Residue edits in a minibinder against PhnG

The target was PhnG from Pseudomonadota, a protein of the carbon-phosphorus lyase system that breaks down phosphonates. Its site comprised a strand available for backbone pairing, a sheet face with both nonpolar and charged side chains, and a neighbouring helix.

Target sequence: MTTAGPEVGSGGGRSARLALLARAEPAELGAAWERLRPLPDYRLLRPGETGLVMVRGRAGATGRQFNLGEVTVSRASARLEDGRVGHGYLLGRRRRCAERIAVLDALLQADGPQRADLEELLATVRARLEGERTRTARRAAATRVEFFTMAREGGA

Starting 90-residue binder: DSPRRFRISPDDDEVIRELLALVREAGEIVLEYVFRDEDGNDTRVRVEIAADAGKDGELELKVTSSLSPSDAEFVEAEVLAMLAAFRSLL

Structure prediction before any mutation:
């Protein structure tokens, strides 16, 4: 539990955790899943499903519309036996990963016996992404950088 | 489909910082998200994001959704999870 000054809003920390979980590799999620046993019972309120997502944005009331993409995503929702509800969303056809993320998201909403292993997973993902960012930055210095979202929908 | 409102703090969350930067440049942004499941059912979420008038560095989100009231507890979490997944596209 943090002892820092007032935290602004309760959603900011969860958003960061969800962003990390959405970028966890299946092997990382699987390994963490095994370490977390025994898990509390849970139900899938929304069993893992794959769907097509379209996202469009507009800046300002009269601003130019921009397309952010059409992508395949997987989503799931889970409820723990104590009532906590978690959600998983991630790119691709990864229904099982979405279900696991949903359970992990629910577990992370309170302290519990799984907290340390969950924080280790988040740290592992963060460290991998930091390493990838460093390697990408060095390659980008040798080649032109493209904005992924704009090039994928509007630029292409 | 009553609008729901909630606040998000930009703390160390890179997605929220990026959204706040866009909001500061444009005044507000509107995202429209549609999920089409395998049965052809659409879930529509319209997210209006603006800086919170009462607190610097916070975002007020107004969410309009086709979700039933019985699913309302998922709206905030689903929007956050969507933004997290969307962030990976940036």
């Amino acid at each position: 539990m943090t002892t820092a000054g007032p935290e602004v809003g309760s959603g900011g920390g969860r958003s960061a955790r969800l962003a990390l979980l959405a970028r966890a590799e299946p092997a990382e999620l699987g390994a963490a899943w095994e370490r977390l046993r025994p898990l509390p019972d849970y139900r899938l309120l929304r069993p893992g499903e794959t769907g097509l997502v379209m996202v469009r944005g507009r800046a300002g009331a009269t601003g130019r519309q921009f397309n952010l993409g059409e992508v395949t995503v997987s989503r799931a929702s889970a409820r723990l036996e104590d009532g906590r509800v978690g959600h998983g969303y991630l790119l691709g056809r990864r229904r099982r990963c979405a279900e696991r993320i949903a359970v992990l998201d629910a577990l992370l909403q309170a302290d519990g016996p799984q907290r340390a292993d969950l924080e280790e997973l988040l740290a592992t993902v963060r460290a991998r992404l930091e390493g990838e960012r460093t390697r990408t930055a060095r390659r980008a210095a040798a080649t032109r950088v493209e904005f992924f979202t704009m090039a994928r929908e509007g630029g292409a | 489909d009553s609008p729901r409102r909630f606040r998000i703090s930009p703390d160390d969350d890179e997605v929220i910082r990026e959204l706040l930067a866009l909001v500061r440049e444009a005044g507000e942004i509107v995202l429209e998200y549609v999920f089409r499941d395998e049965d052809g059912n659409d879930t529509r979420v319209r997210v209006e994001i603006a800086a919170d008038a009462g607190k610097d560095g916070e975002l007020e989100l107004k969410v309009t959704s086709s979700l039933s009231p019985s699913d309302a507890e998922f709206v905030e979490a689903e929007v956050l999870a969507m933004l997290a997944a969307f962030r990976s596209l940036l």

All structures and binding outcomes described here were computed, not measured. Each step edited the parent, meaning the best design up to that point.

Step 1. The A26R and Y33E form of the binder was predicted to grip the target more tightly. Binder Glu33 kept the tyrosine's contacts with target Val53 and Tyr89, reached Val55 and added a hydrogen bond to Tyr89. Binder Arg26 still touched target Ala59 but approached the like-charged Arg152. The hydrogen bond may have helped, although this step did not separate the edits. Both were carried forward.

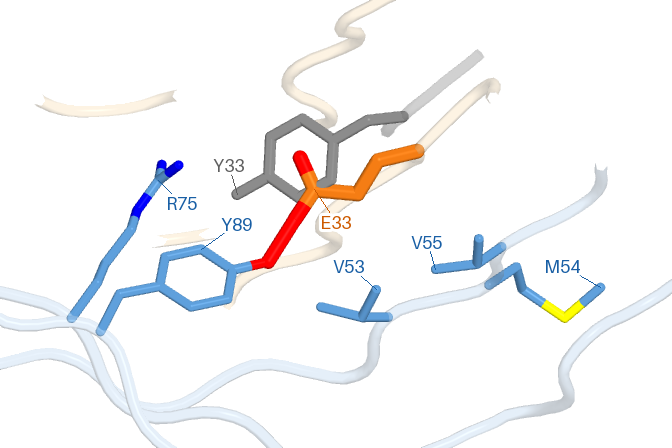
Y33E near target Val53, Arg75 and Tyr89, with the old side chain gray, the new one orange and target residues blue. Throughout, dashed lines are the polar contacts of just the one model drawn; only those that persist from model to model count as bonds in the text.

Step 2. According to the prediction, M82F made the binder worse at holding the target. Both side chains at this position in the second helix lay against target Tyr89, so the rigid ring gained no new partner and perhaps fitted less well than flexible methionine. The edit was dropped.

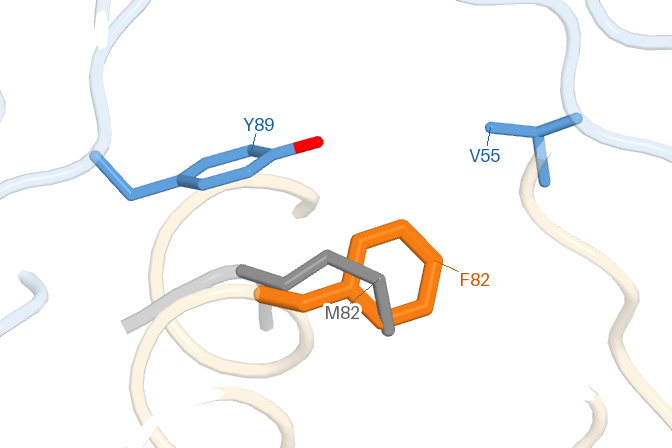
M82F beside target Val55 and Tyr89.

Step 3. Versus the parent, the F35M and A81E variant was expected to be the weaker binder and was discarded. Binder Met35 kept most of the ring's contacts but lost target Val53. Binder Glu81 pressed against target Ala22 and Tyr89, where alanine had made only light contact. The binder shifted and its backbone pairing changed register, which either edit could have caused.

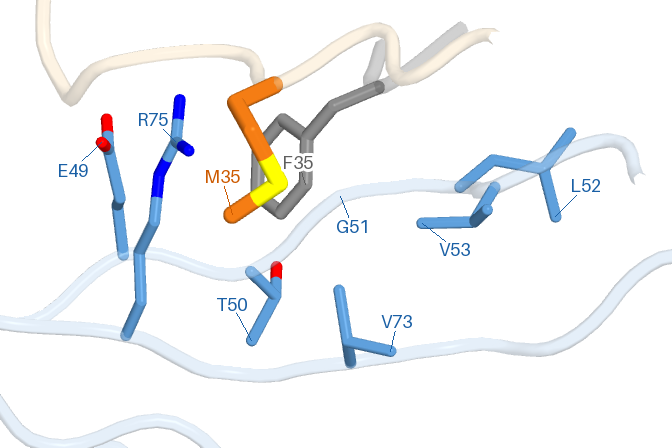
F35M among target Glu49, Val53, Val73 and Arg75.

Step 4. I8S with L31S was evaluated for its effect on binding, and the prediction was strongly unfavorable. Binder Ile8 had made no persistent target contact, and Leu31 had only grazed target Arg56, Gly57 and Leu68, yet the variant could not be placed reliably. Losing two nonpolar strand residues may have undermined the binder's own core. Neither edit was kept.

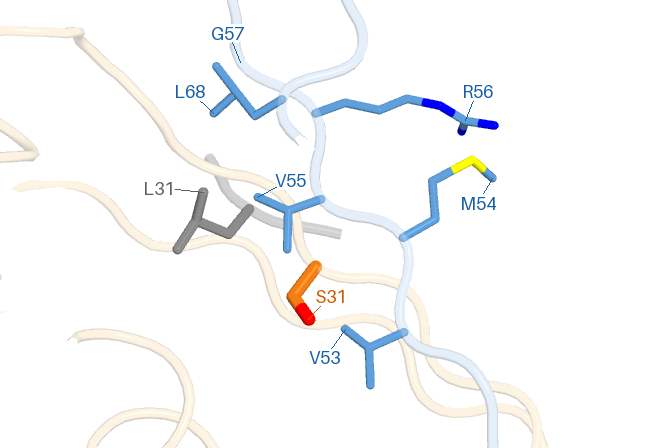
L31S near target Arg56, Gly57 and Leu68.

Step 5. The I8Q form was modelled as gripping the target far less tightly and was rejected. Neither residue at this position in the first strand contacted the target consistently, but the binder moved and its strand pairing slipped. Together with step 4, this suggested that Ile8 supported the interface indirectly, through the fold.

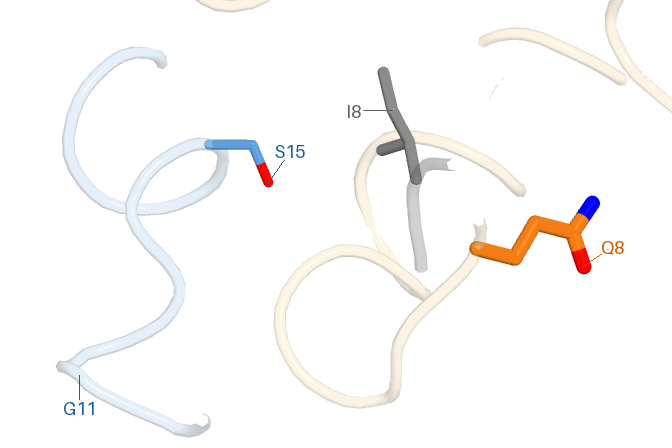
I8Q with target Gly11 and Ser15.

Step 6. According to the prediction, F86I made the binder far better at holding the target. Binder Phe86 had rested on target Val53, Val55, Val71 and Tyr89, whereas isoleucine only brushed Val53, Val73 and Leu91. Elsewhere, binder Val15, Leu31 and Ala81 gained packing against target Ala16, Val55 and Leu18, respectively. The smaller side chain may have let the surrounding surfaces settle together. This variant became the parent.

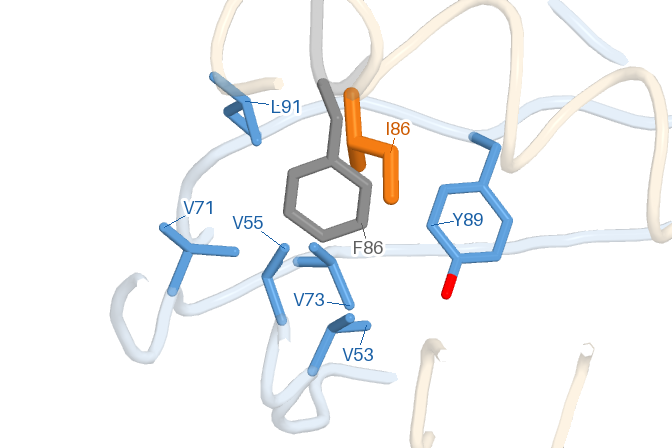
F86I facing target Val53, Val73, Tyr89 and Leu91.

Step 7. Against that parent, the E28N and E78L variant was predicted to be much the weaker binder. Binder Asn28 gained a backbone hydrogen bond to target Arg58. Binder Leu78 exchanged salt bridges with target Arg46 and Arg75 for contact with Tyr89, and the binder shifted. Losing the charge pairs was a plausible cause, though it was not tested alone. Both edits were dropped.

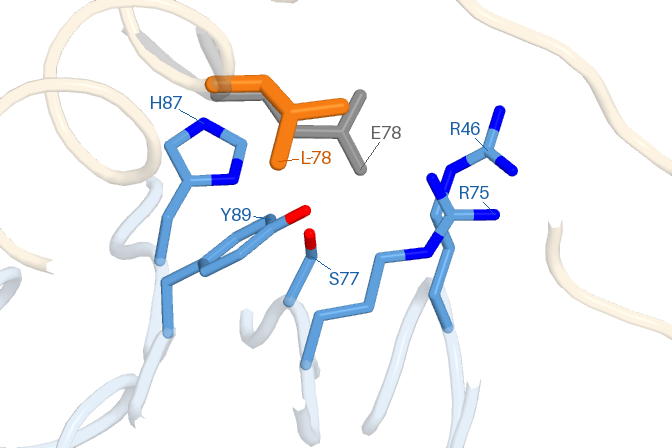
E78L near target Arg46, Arg75 and Tyr89.

Step 8. For E33R with F35Q, the computed effect on binding was strongly unfavorable. In the parent, binder Glu33 formed a salt bridge with target Arg75. Arginine put a like charge there, while retaining a hydrogen bond to target Tyr89. Binder Gln35 lost the ring's contacts with target Thr50 and Val73. Repulsion and poorer packing may both have contributed, and the parent was retained.

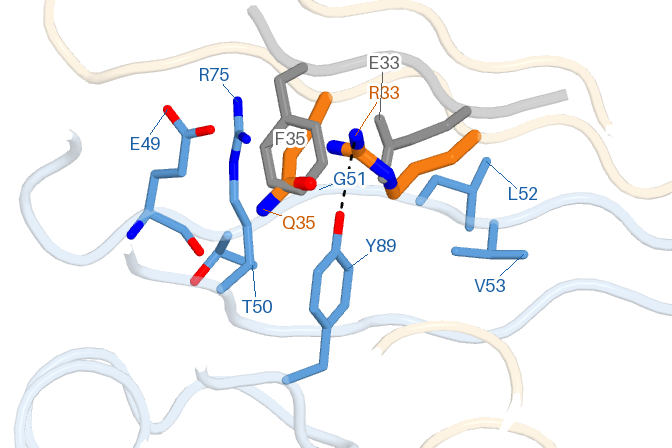
F35Q and E33R near target Glu49, Arg75 and Tyr89.

Step 9. The E32S and F35Q form was expected to grip the target far less tightly and was set aside. Binder Ser32 preserved the parent's backbone bond to target Met54 but replaced a salt bridge to Arg56 with a hydrogen bond. Binder Gln35 traded broad packing for a hydrogen bond to target Glu49. These polar contacts apparently could not make up for the losses.

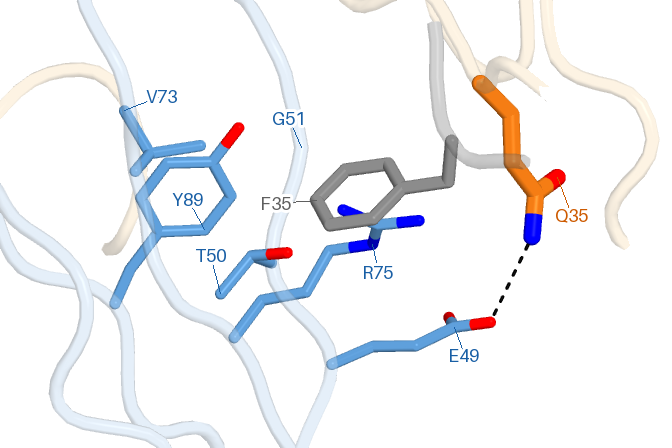
F35Q beside target Glu49, Val73 and Arg75.

Step 10. According to the prediction, E76D and L89Q made the binder far worse at holding the target, and no reliable bound arrangement emerged. Binder Glu76 had lacked a regular target partner, whereas Leu89 had sat against target Val71 and Leu91. Polar glutamine probably suited that patch poorly, though aspartate might also have weakened the helix. Neither edit was kept.

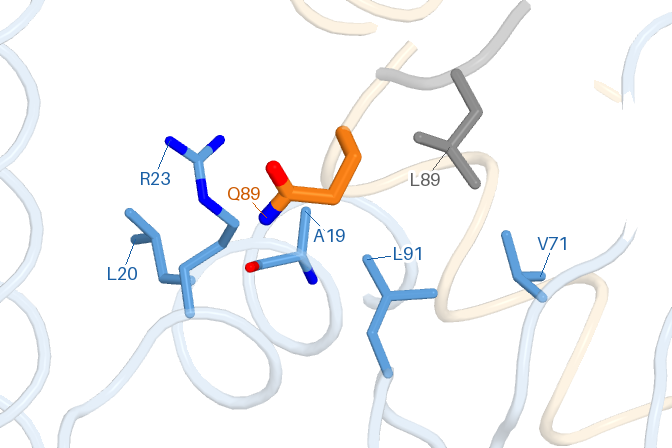
L89Q near target Val71 and Leu91, with the variant overlaid on the parent's pose.

Step 11. Versus the parent, the E33Y and V34S variant was computed to be a far weaker binder and was discarded. Binder Tyr33 touched target Val55 but lacked glutamate's bonds to Arg75 and Tyr89. The binder shifted, and its backbone at position 34 paired with target Met54 instead of Leu52. Either the lost bonds or serine's lower strand preference could have been responsible.

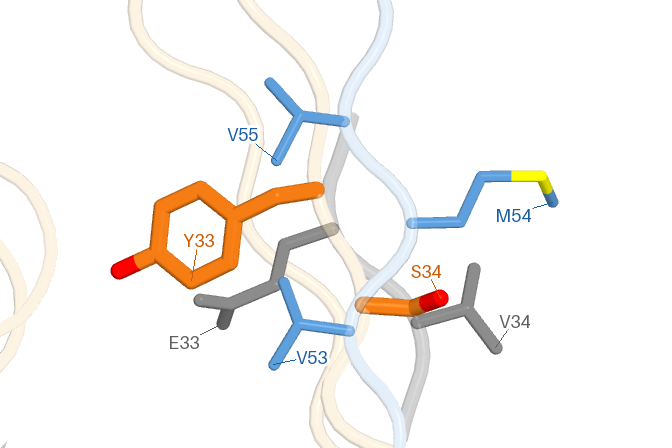
E33Y and V34S along target Val53, Met54 and Val55, with the parent overlaid on the new pose.

Step 12. V34M was evaluated for its effect on binding, and the prediction was roughly neutral. Both residues bonded to target Leu52 through the backbone, which probably explained the tolerance for a longer nonpolar side chain. The parent kept valine.

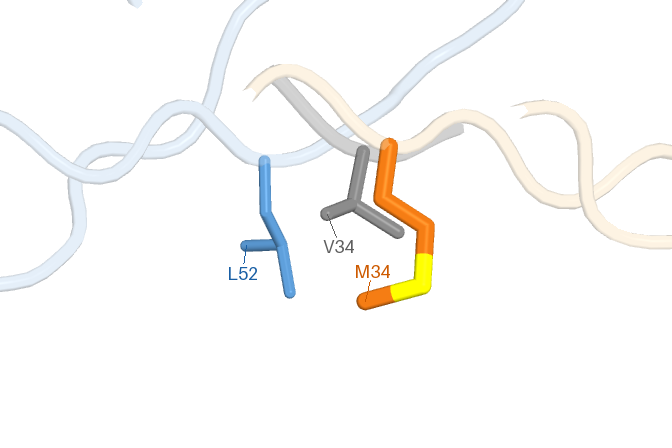
V34M beside target Leu52.

Step 13. The V15Y form was predicted to grip the target much less tightly. Val15, in the binder's first helix, had nestled against target Ser15 and Ala16, whereas tyrosine found no lasting contact. The ring may have been too large for this junction between helices, and the edit was dropped.

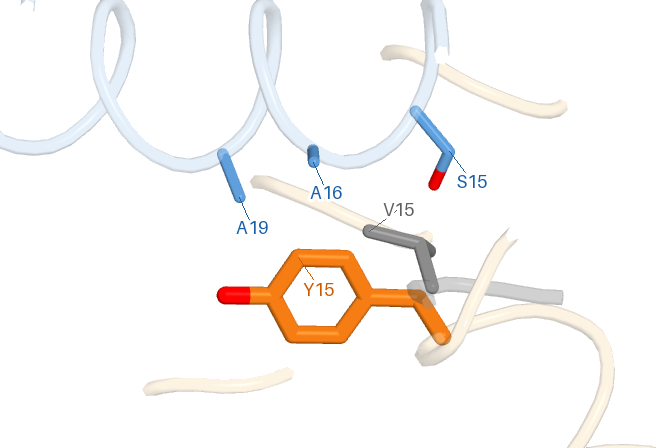
V15Y near target Ser15, Ala16 and Ala19.

Step 14. According to the prediction, E33Y alone made the binder far worse at holding the target. Tyrosine still touched target Val53, but the salt bridge to Arg75 and hydrogen bond to Tyr89 disappeared from this position, and the binder moved. This isolated the value of binder Glu33, which was retained, and suggested that it had contributed in step 1.

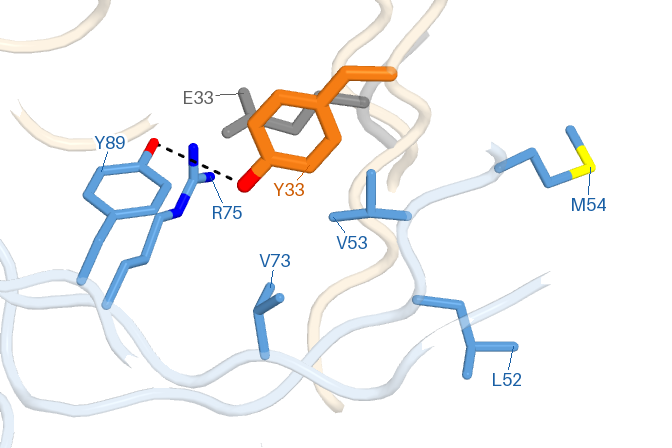
E33Y among target Val53, Arg75 and Tyr89.

Step 15. Versus the parent, the F35M and S88P variant was expected to be the stronger binder. Binder Met35 kept contact with target Glu49, Thr50, Gly51 and Arg75 but lost Val73. Binder Pro88 lightly touched target Arg23, where serine had had no regular partner. Binder Glu28 gained a backbone bond to target Arg58, and binder Leu67 and Phe74 reached target Arg46. These gains may explain the result, but neither edit could be credited alone. Both were kept.

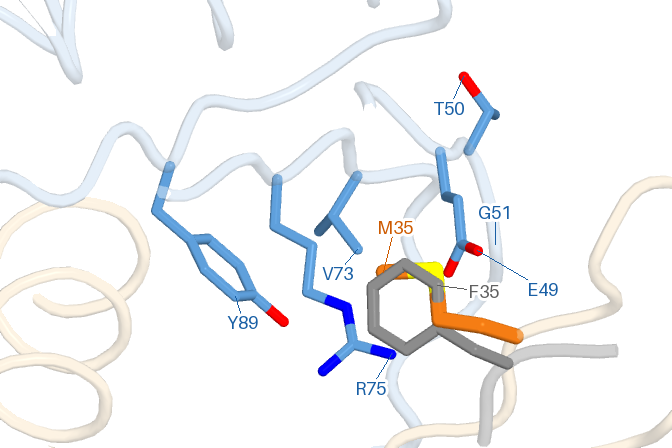
F35M against target Glu49, Thr50, Gly51 and Arg75.

The best design carried A26R, Y33E, F35M, F86I and S88P. It was predicted to bind far better than the starting design, and its interface was modelled with confidence.

Final sequence: DSPRRFRISPDDDEVIRELLALVRERGEIVLEEVMRDEDGNDTRVRVEIAADAGKDGELELKVTSSLSPSDAEFVEAEVLAMLAAIRPLL

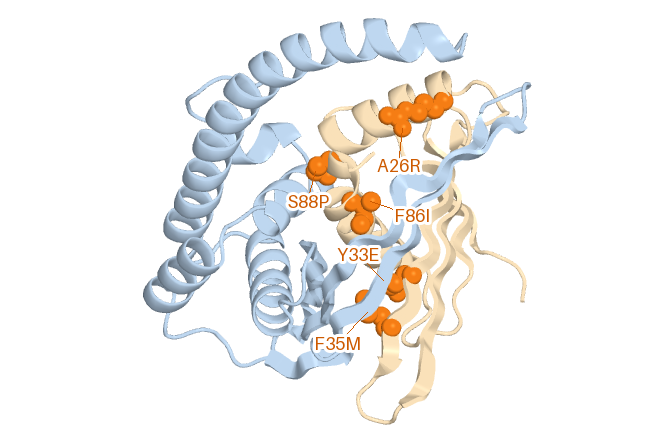
The final complex, with the target pale blue, the binder pale orange and side chains that differ from the start as orange spheres.

Overall, the predictions favored a binder whose residues 28, 30, 32 and 34 paired through the backbone with target Arg58, Arg56, Met54 and Leu52. They favored glutamate at binder position 33, facing target Arg75 and Tyr89, and probably at 78, facing target Arg46 and Arg75. The preferred nonpolar binder residues were valine at 15, phenylalanine or methionine at 35, methionine at 82, isoleucine at 86 and leucine at 89, with Ile8 apparently supporting the fold. The predictions argued against aromatic rings at binder positions 15, 33, 82 and 86, and against a polar residue at 8. On the weaker evidence of paired edits, they also disfavored positive charge at 33 and polar replacements at 31, 35 and 89.